The target was a DUF3788 domain-containing protein: MAAWHELFPLDREPTMEDIAGYIDHPLWDAFTAFVDESYGAKPRIEYSRCGGAPGWNVKYKARGRALCTVYPRDGFFICMVSVGSKEKDEAEALLATADPYVRALYERSADSSMGRWLMIEITSEGILRDAEALMLLRAAPKGARS

The starting binder was an antibody Fv: VH: QVQLQESGPGLVKPSETLSLTCTVSGFSLKNRILHWVRQAPGKGLEWLGVIRPYGRVRYNTPFTSRLTISVDTSKNQFSLKLSSVTAADTAVYYCARDKRTGIEHWGQGTLVTVSS VL: EIVLTQSPDFQSVTPKEKVTITCRASQSVIYFVHWYQQKPDQSPKLLIKHAETLESGIPSRFSGSGSGTDFTLTINSLEAEDAATYYCQQSLRYPRTFGQGTKLEIK

Binder residues are marked HC (heavy chain) or LC (light chain), and unmarked residues belong to the target. Numbering runs sequentially along each chain rather than following an antibody scheme.

The site was a largely helical surface rich in acidic side chains. At the start, HC Arg52, HC Arg56 and HC Arg100 made salt bridges to the target's Asp24, Asp74 and Asp29 between them. HC Tyr54 lay against a hydrophobic patch of Leu7, Phe8 and Tyr22, while the light chain reached Asp24, Pro26 and Glu125.

Each mutant was compared with its parent, the best design up to that point. All structures and outcomes here were computed, and none came from an assay.

## Mutant 1: LC Phe32Tyr

LC Phe32, in CDR-L1, rested against the target's Pro26, and this edit added a hydroxyl to its ring. Relative to the parent, LC Phe32Tyr made the predicted interaction far weaker.

The mutant had no reliable placement on the target, so its contacts could not be read. One possibility is that a polar group was poorly tolerated beside the nonpolar proline ring.

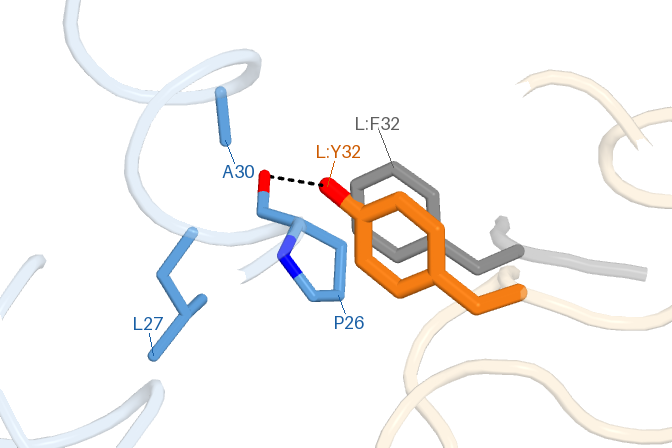
LC Phe32Tyr, with the old side chain in gray, the new one in orange, and target residues Pro26, Leu27 and Ala30 in blue. Here and below, any dashes link polar atoms that lie close in one sampled model; only those that persist from model to model count as bonds in the text.

## Mutant 2: LC Ser28Glu

LC Ser28, also in CDR-L1, hydrogen-bonded to the target's Glu125. The LC Ser28Glu variant was predicted to be a worse binder than the parent.

Again, the modelled complex was too uncertain to interpret. The edit replaced a small hydrogen-bond donor with a negative charge next to another carboxylate, so repulsion was a likely cause.

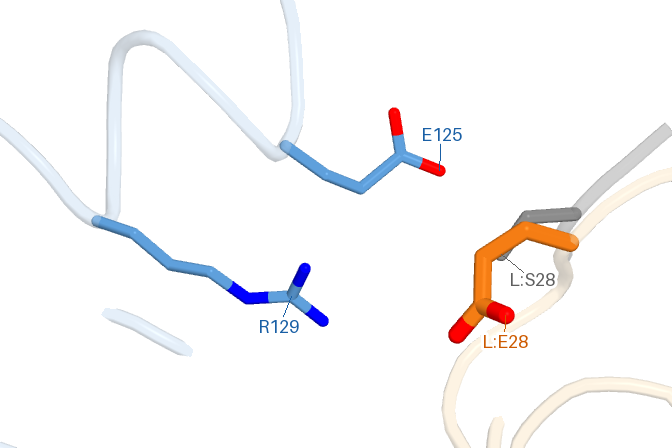
LC Ser28Glu beside target residues Glu125 and Arg129.

## Mutant 3: HC Ile33Tyr

HC Ile33, in CDR-H1, only grazed the target's Asp24. HC Ile33Tyr strengthened predicted binding, and this mutant became the parent.

The tyrosine lay against Asp24 and hydrogen-bonded to it, probably benefiting from a reach and a hydroxyl that isoleucine lacked. Nearby, HC Lys30 gained a salt bridge to Asp18, and HC Asn31 gained contact with Glu17 and a hydrogen bond to Asp18. These gains apparently outweighed losses at Asp74, which gave up its salt bridge with HC Arg52 and its packing with HC Arg56.

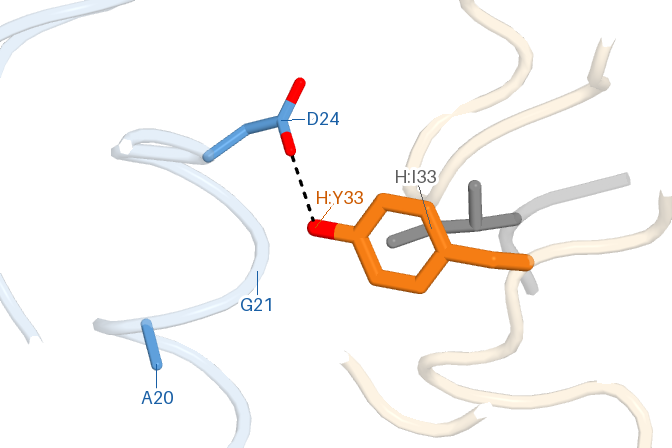
HC Ile33Tyr with target residues Ala20, Gly21 and Asp24.

## Mutant 4: HC Thr101Tyr

HC Thr101 sat in CDR-H3 without any lasting contact with the target. With tyrosine in its place, the computed verdict on binding was much worse.

No dependable arrangement of the complex emerged. The threonine had no target contact to lose, so the contacts did not explain the drop.

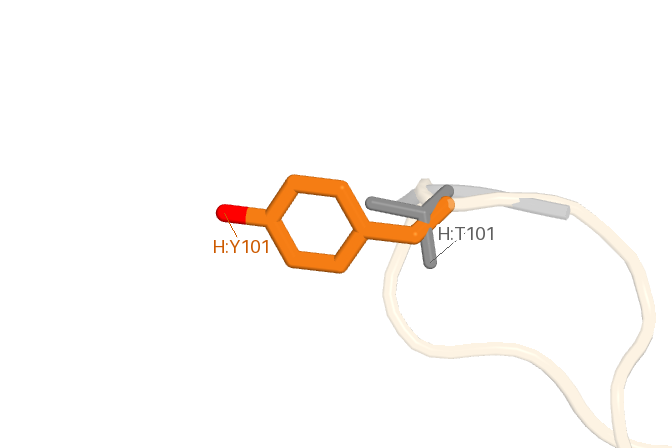
HC Thr101Tyr, with no target residue close enough to draw.

## Mutant 5: LC Tyr31Lys

LC Tyr31, in CDR-L1, brushed the target's Asp29, Ala30 and Ala33. Set against the parent, LC Tyr31Lys came out weaker in predicted binding.

Lysine might have paired with Asp29, but it found no consistent partner. The heavy chain's contacts also shifted: HC Arg52 regained Asp74 and HC Tyr33 bonded to the Gly21 backbone, while HC Tyr54 lost its packing against Gly21. Even light contact from an aromatic ring may have suited this helix better than a flexible, unpaired charge.

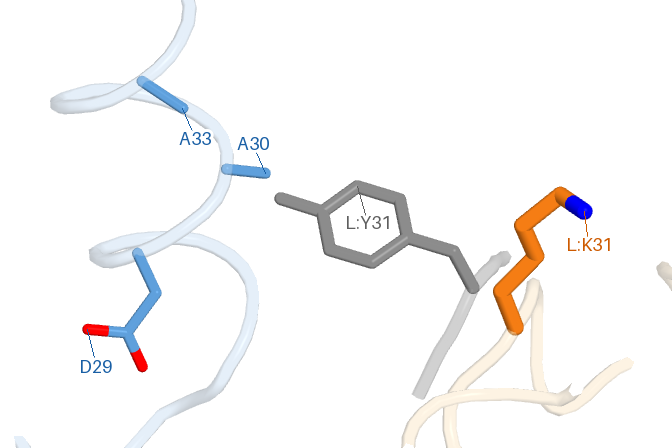
LC Tyr31Lys near target residues Asp29, Ala30 and Ala33.

## Mutant 6: LC Leu92Phe

LC Leu92, in CDR-L3, leaned on the target's Pro26. Compared with the parent, LC Leu92Phe made the modelled interaction stronger, and it was carried forward alongside HC Ile33Tyr.

The phenylalanine kept the Pro26 contact and extended to Leu27. Its broader, flat side chain probably covered more of this nonpolar patch without bringing a polar group that needed a partner.

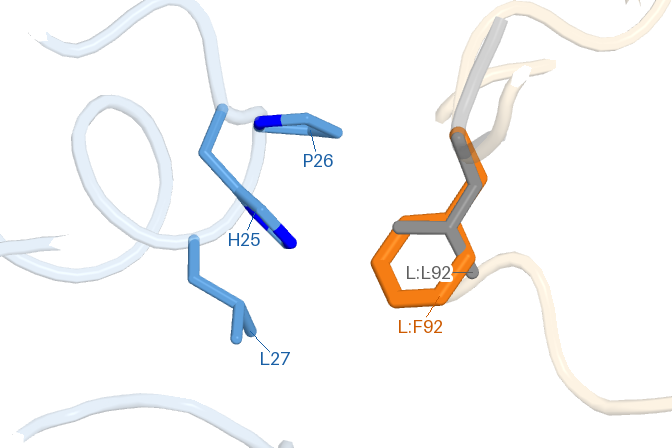
LC Leu92Phe with target residues His25, Pro26 and Leu27.

## Mutant 7: LC Phe32Tyr

In the updated parent, LC Phe32 lay against both Pro26 and Asp29 of the target. The LC Phe32Tyr variant was predicted to be a far worse binder than this parent.

The tyrosine stayed on Pro26 and hydrogen-bonded to its backbone, but no longer packed against Asp29. Elsewhere, HC Tyr33 traded its bond to Asp24 for one to the Gly21 backbone, HC Pro53 came off Gly21, and HC Tyr54 lost its bond to the Asp18 backbone. New salt bridges from HC Arg52 and HC Arg58 to Asp74 did not compensate. Accommodating the hydroxyl may have shifted how the whole Fv sat.

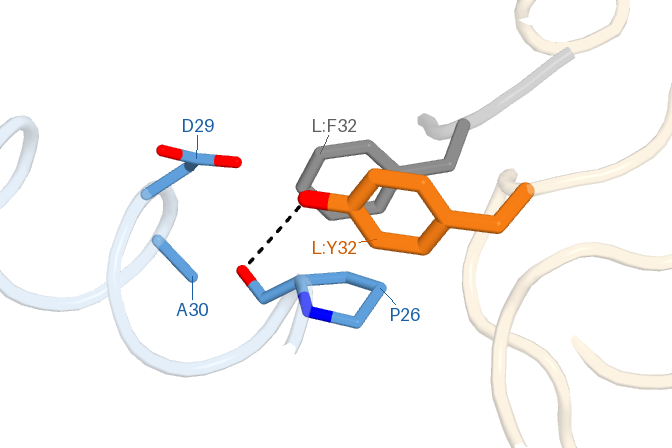
LC Phe32Tyr beside target residues Pro26, Asp29 and Ala30.

## Mutant 8: HC Thr101Tyr

HC Thr101 still had no regular partner on the target in the parent carrying LC Phe92. Here, HC Thr101Tyr weakened predicted binding.

The larger side chain did not engage the target either. Any cost was presumably indirect, perhaps through the shape of CDR-H3.

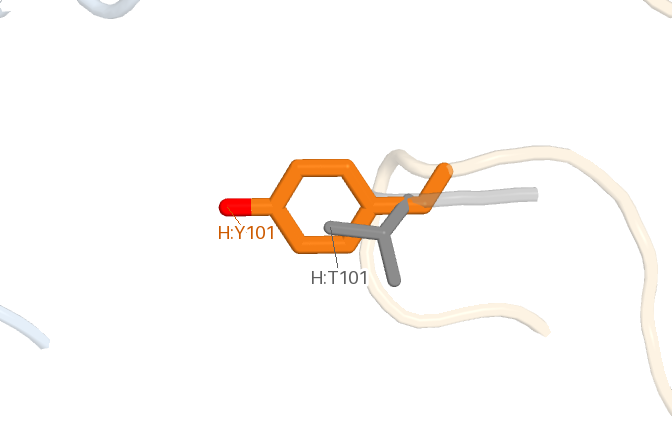
HC Thr101Tyr, with no target residue within drawing range.

## Mutant 9: LC Ile30Val

LC Ile30, in CDR-L1, sat against the target's Glu125, and valine trimmed it by one carbon. The verdict from the prediction was that binding worsened.

Valine still touched Glu125, so no lost partner accounted for the result. The shorter side chain may simply have filled the space less well.

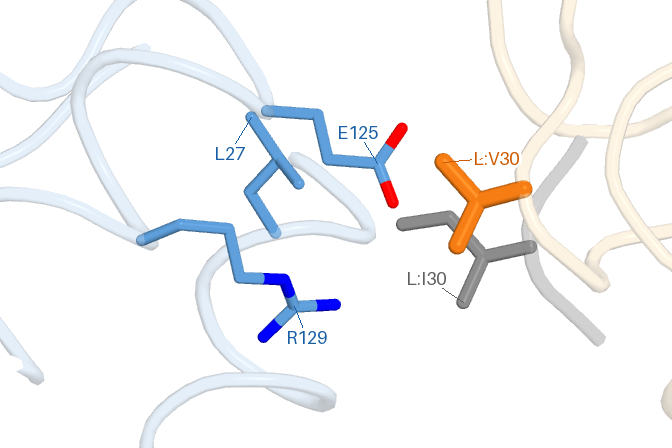
LC Ile30Val with target residues Leu27, Glu125 and Arg129.

## Mutant 10: HC Asn31Asp and HC Tyr33His

Both edits fell in CDR-H1. In this parent's model, HC Asn31 held no persistent contact, while HC Tyr33 packed against the target's Asp24 and hydrogen-bonded to it. Against the parent, the pair was far weaker in predicted binding.

The mutant could not be placed with confidence. Histidine may have been too short to reach Asp24 as tyrosine did, and the new aspartate may have been repelled by Glu17 and Asp18. Neither edit was tried alone, so their effects could not be separated.

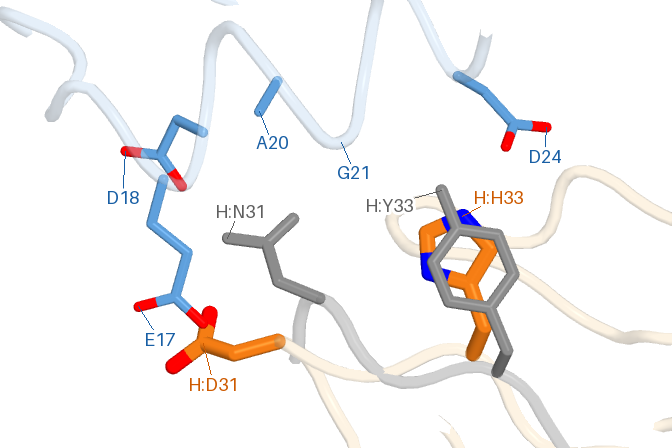
HC Asn31Asp and HC Tyr33His with target residues Glu17, Asp18, Ala20, Gly21 and Asp24.

## Mutant 11: HC Tyr54Phe and LC Ile30Met

HC Tyr54, in CDR-H2, nestled against the target's Leu7, Phe8, Gly21 and Tyr22 and hydrogen-bonded to the Asp18 backbone. LC Ile30 touched Glu125. Relative to the parent, the two edits made the predicted interaction stronger, and both were kept.

HC Phe54 retained the ring's packing partners but lost the hydrogen bond, and LC Met30 stayed on Glu125. A plain ring may have suited the hydrophobic patch, or the longer methionine may have fitted better, which would agree with valine's poorer showing. The credit belonged to the pair, since neither edit was isolated.

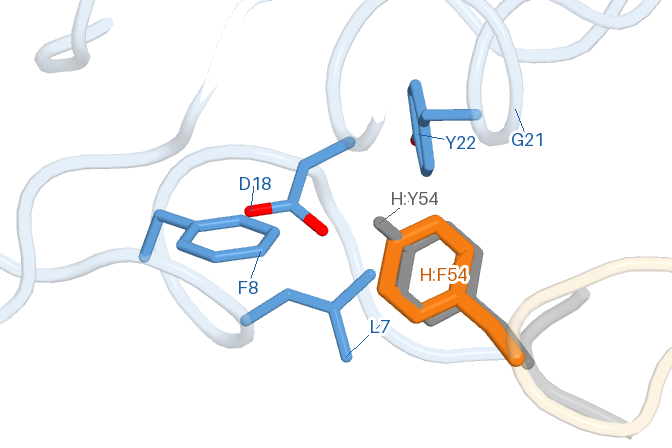
HC Tyr54Phe among target residues Leu7, Phe8, Asp18, Gly21 and Tyr22.

## Mutant 12: HC Thr101Tyr and LC Phe32Tyr

In the new parent, HC Thr101 had no stable contact, and LC Phe32 rested on the target's Pro26 and Asp29. The variant with tyrosine at both positions was predicted to bind worse than the parent.

HC Tyr101 found no partner, while LC Tyr32 again bonded to the Pro26 backbone and lost Asp29. HC Arg52 gained a salt bridge to Asp74, but LC Ser28 lost its hydrogen bond to Glu125. The changed contacts pointed toward the light-chain edit without proving it responsible.

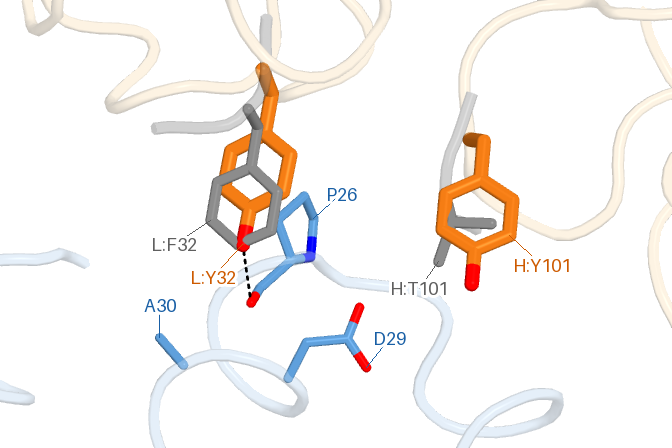
LC Phe32Tyr and HC Thr101Tyr, shown with target residues Pro26, Asp29 and Ala30.

## Mutant 13: HC Asn31Ser and LC Phe32Tyr

In this parent, HC Asn31 touched the target's Glu17 and hydrogen-bonded to Asp18, while LC Phe32 lay on Pro26 and Asp29. Together, HC Asn31Ser and LC Phe32Tyr greatly weakened predicted binding.

The serine only skimmed Glu17 and made no bond to Asp18, and LC Tyr32 repeated its bond to the Pro26 backbone. HC Arg32 lost a salt bridge to Glu17 and HC Pro53 left Gly21, although HC Arg52 picked up Asp74. Serine's shorter reach may have added to the cost already seen for LC Tyr32.

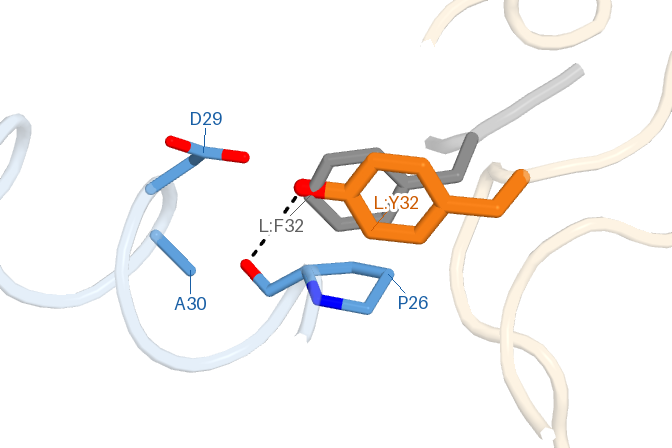
LC Phe32Tyr with target residues Pro26, Asp29 and Ala30.

## Mutant 14: HC Thr101Tyr

HC Thr101, still without a settled target contact, was changed to tyrosine alone in the parent carrying HC Phe54 and LC Met30. The computed verdict was that binding held about steady, and the parent was retained.

The tyrosine again made no lasting contact. Its effect seemed to depend on the surrounding design, for reasons the contacts did not reveal. Its neutrality here also suggested that LC Phe32Tyr caused the loss in mutant 12.

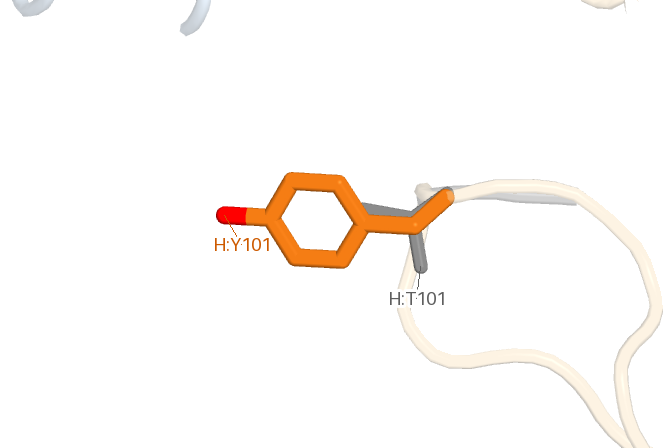
HC Thr101Tyr, with no target residue near enough to be shown.

## Mutant 15: HC Val57Thr and HC Thr101Tyr

Neither HC Val57, in CDR-H2, nor HC Thr101 consistently touched the target. Next to the parent, the double mutant was roughly equivalent in predicted binding, and it was not carried forward.

Neither new side chain engaged the target. Threonine is close to valine in size and shape, so its extra polarity probably mattered little there.

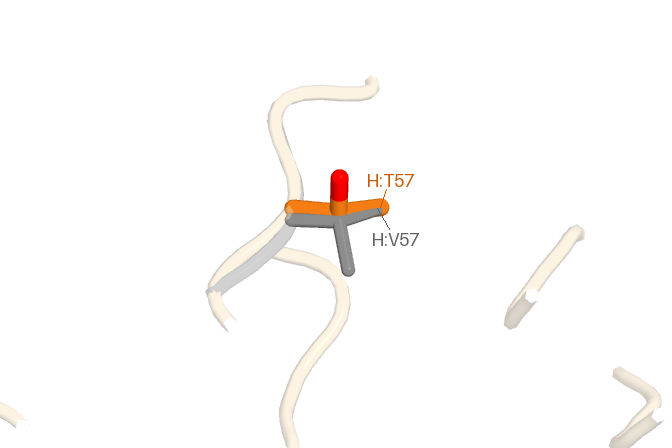
HC Val57Thr, with no target residue close enough to appear.

## The final design

The best design was mutant 11, which carried HC Ile33Tyr, HC Tyr54Phe, LC Ile30Met and LC Leu92Phe. It was predicted to bind far better than the starting Fv, and its interface was modelled with confidence.

Its sequence was: VH: QVQLQESGPGLVKPSETLSLTCTVSGFSLKNRYLHWVRQAPGKGLEWLGVIRPFGRVRYNTPFTSRLTISVDTSKNQFSLKLSSVTAADTAVYYCARDKRTGIEHWGQGTLVTVSS VL: EIVLTQSPDFQSVTPKEKVTITCRASQSVMYFVHWYQQKPDQSPKLLIKHAETLESGIPSRFSGSGSGTDFTLTINSLEAEDAATYYCQQSFRYPRTFGQGTKLEIK

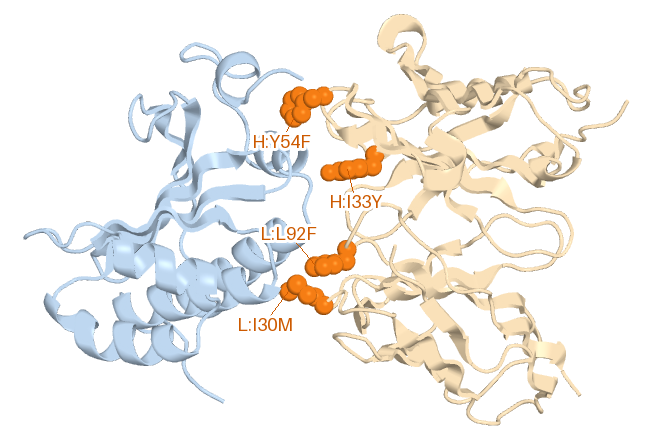
The whole final complex, with the target in pale blue, the binder in pale orange, and side chains that differ from the start as orange spheres.

## What this target wants

The predictions favored hydrogen-bond donors and positive charges facing the target's acidic residues. Asp24 was the hub, held by HC Tyr33, HC Arg52 and LC Tyr94, and tyrosine at HC 33 was an improvement on its own. Around it, HC Arg32 paired with Glu17, HC Arg56 with Asp74 and HC Arg100 with Asp29, though these arginines were never edited. HC Asn31 bonded to Asp18, and LC Ser28 to Glu125.

On the nonpolar patches, the predictions favored plain aromatic rings: LC Phe32 and LC Phe92 on Pro26, and HC Phe54 on Leu7, Phe8, Gly21 and Tyr22. LC 30 did better with a hydrophobic side chain longer than valine. The support for HC Phe54 and LC Met30 came only as a pair.

The clearest thing to avoid was tyrosine at LC 32, which lowered predicted binding even when it added a hydrogen bond. The predictions also went against lysine at LC 31, mutants that put new acids near the target's own, and the double mutants that shortened a donor at HC 31 or HC 33. Extra bulk at HC 101 found nothing to hold and was neutral at best.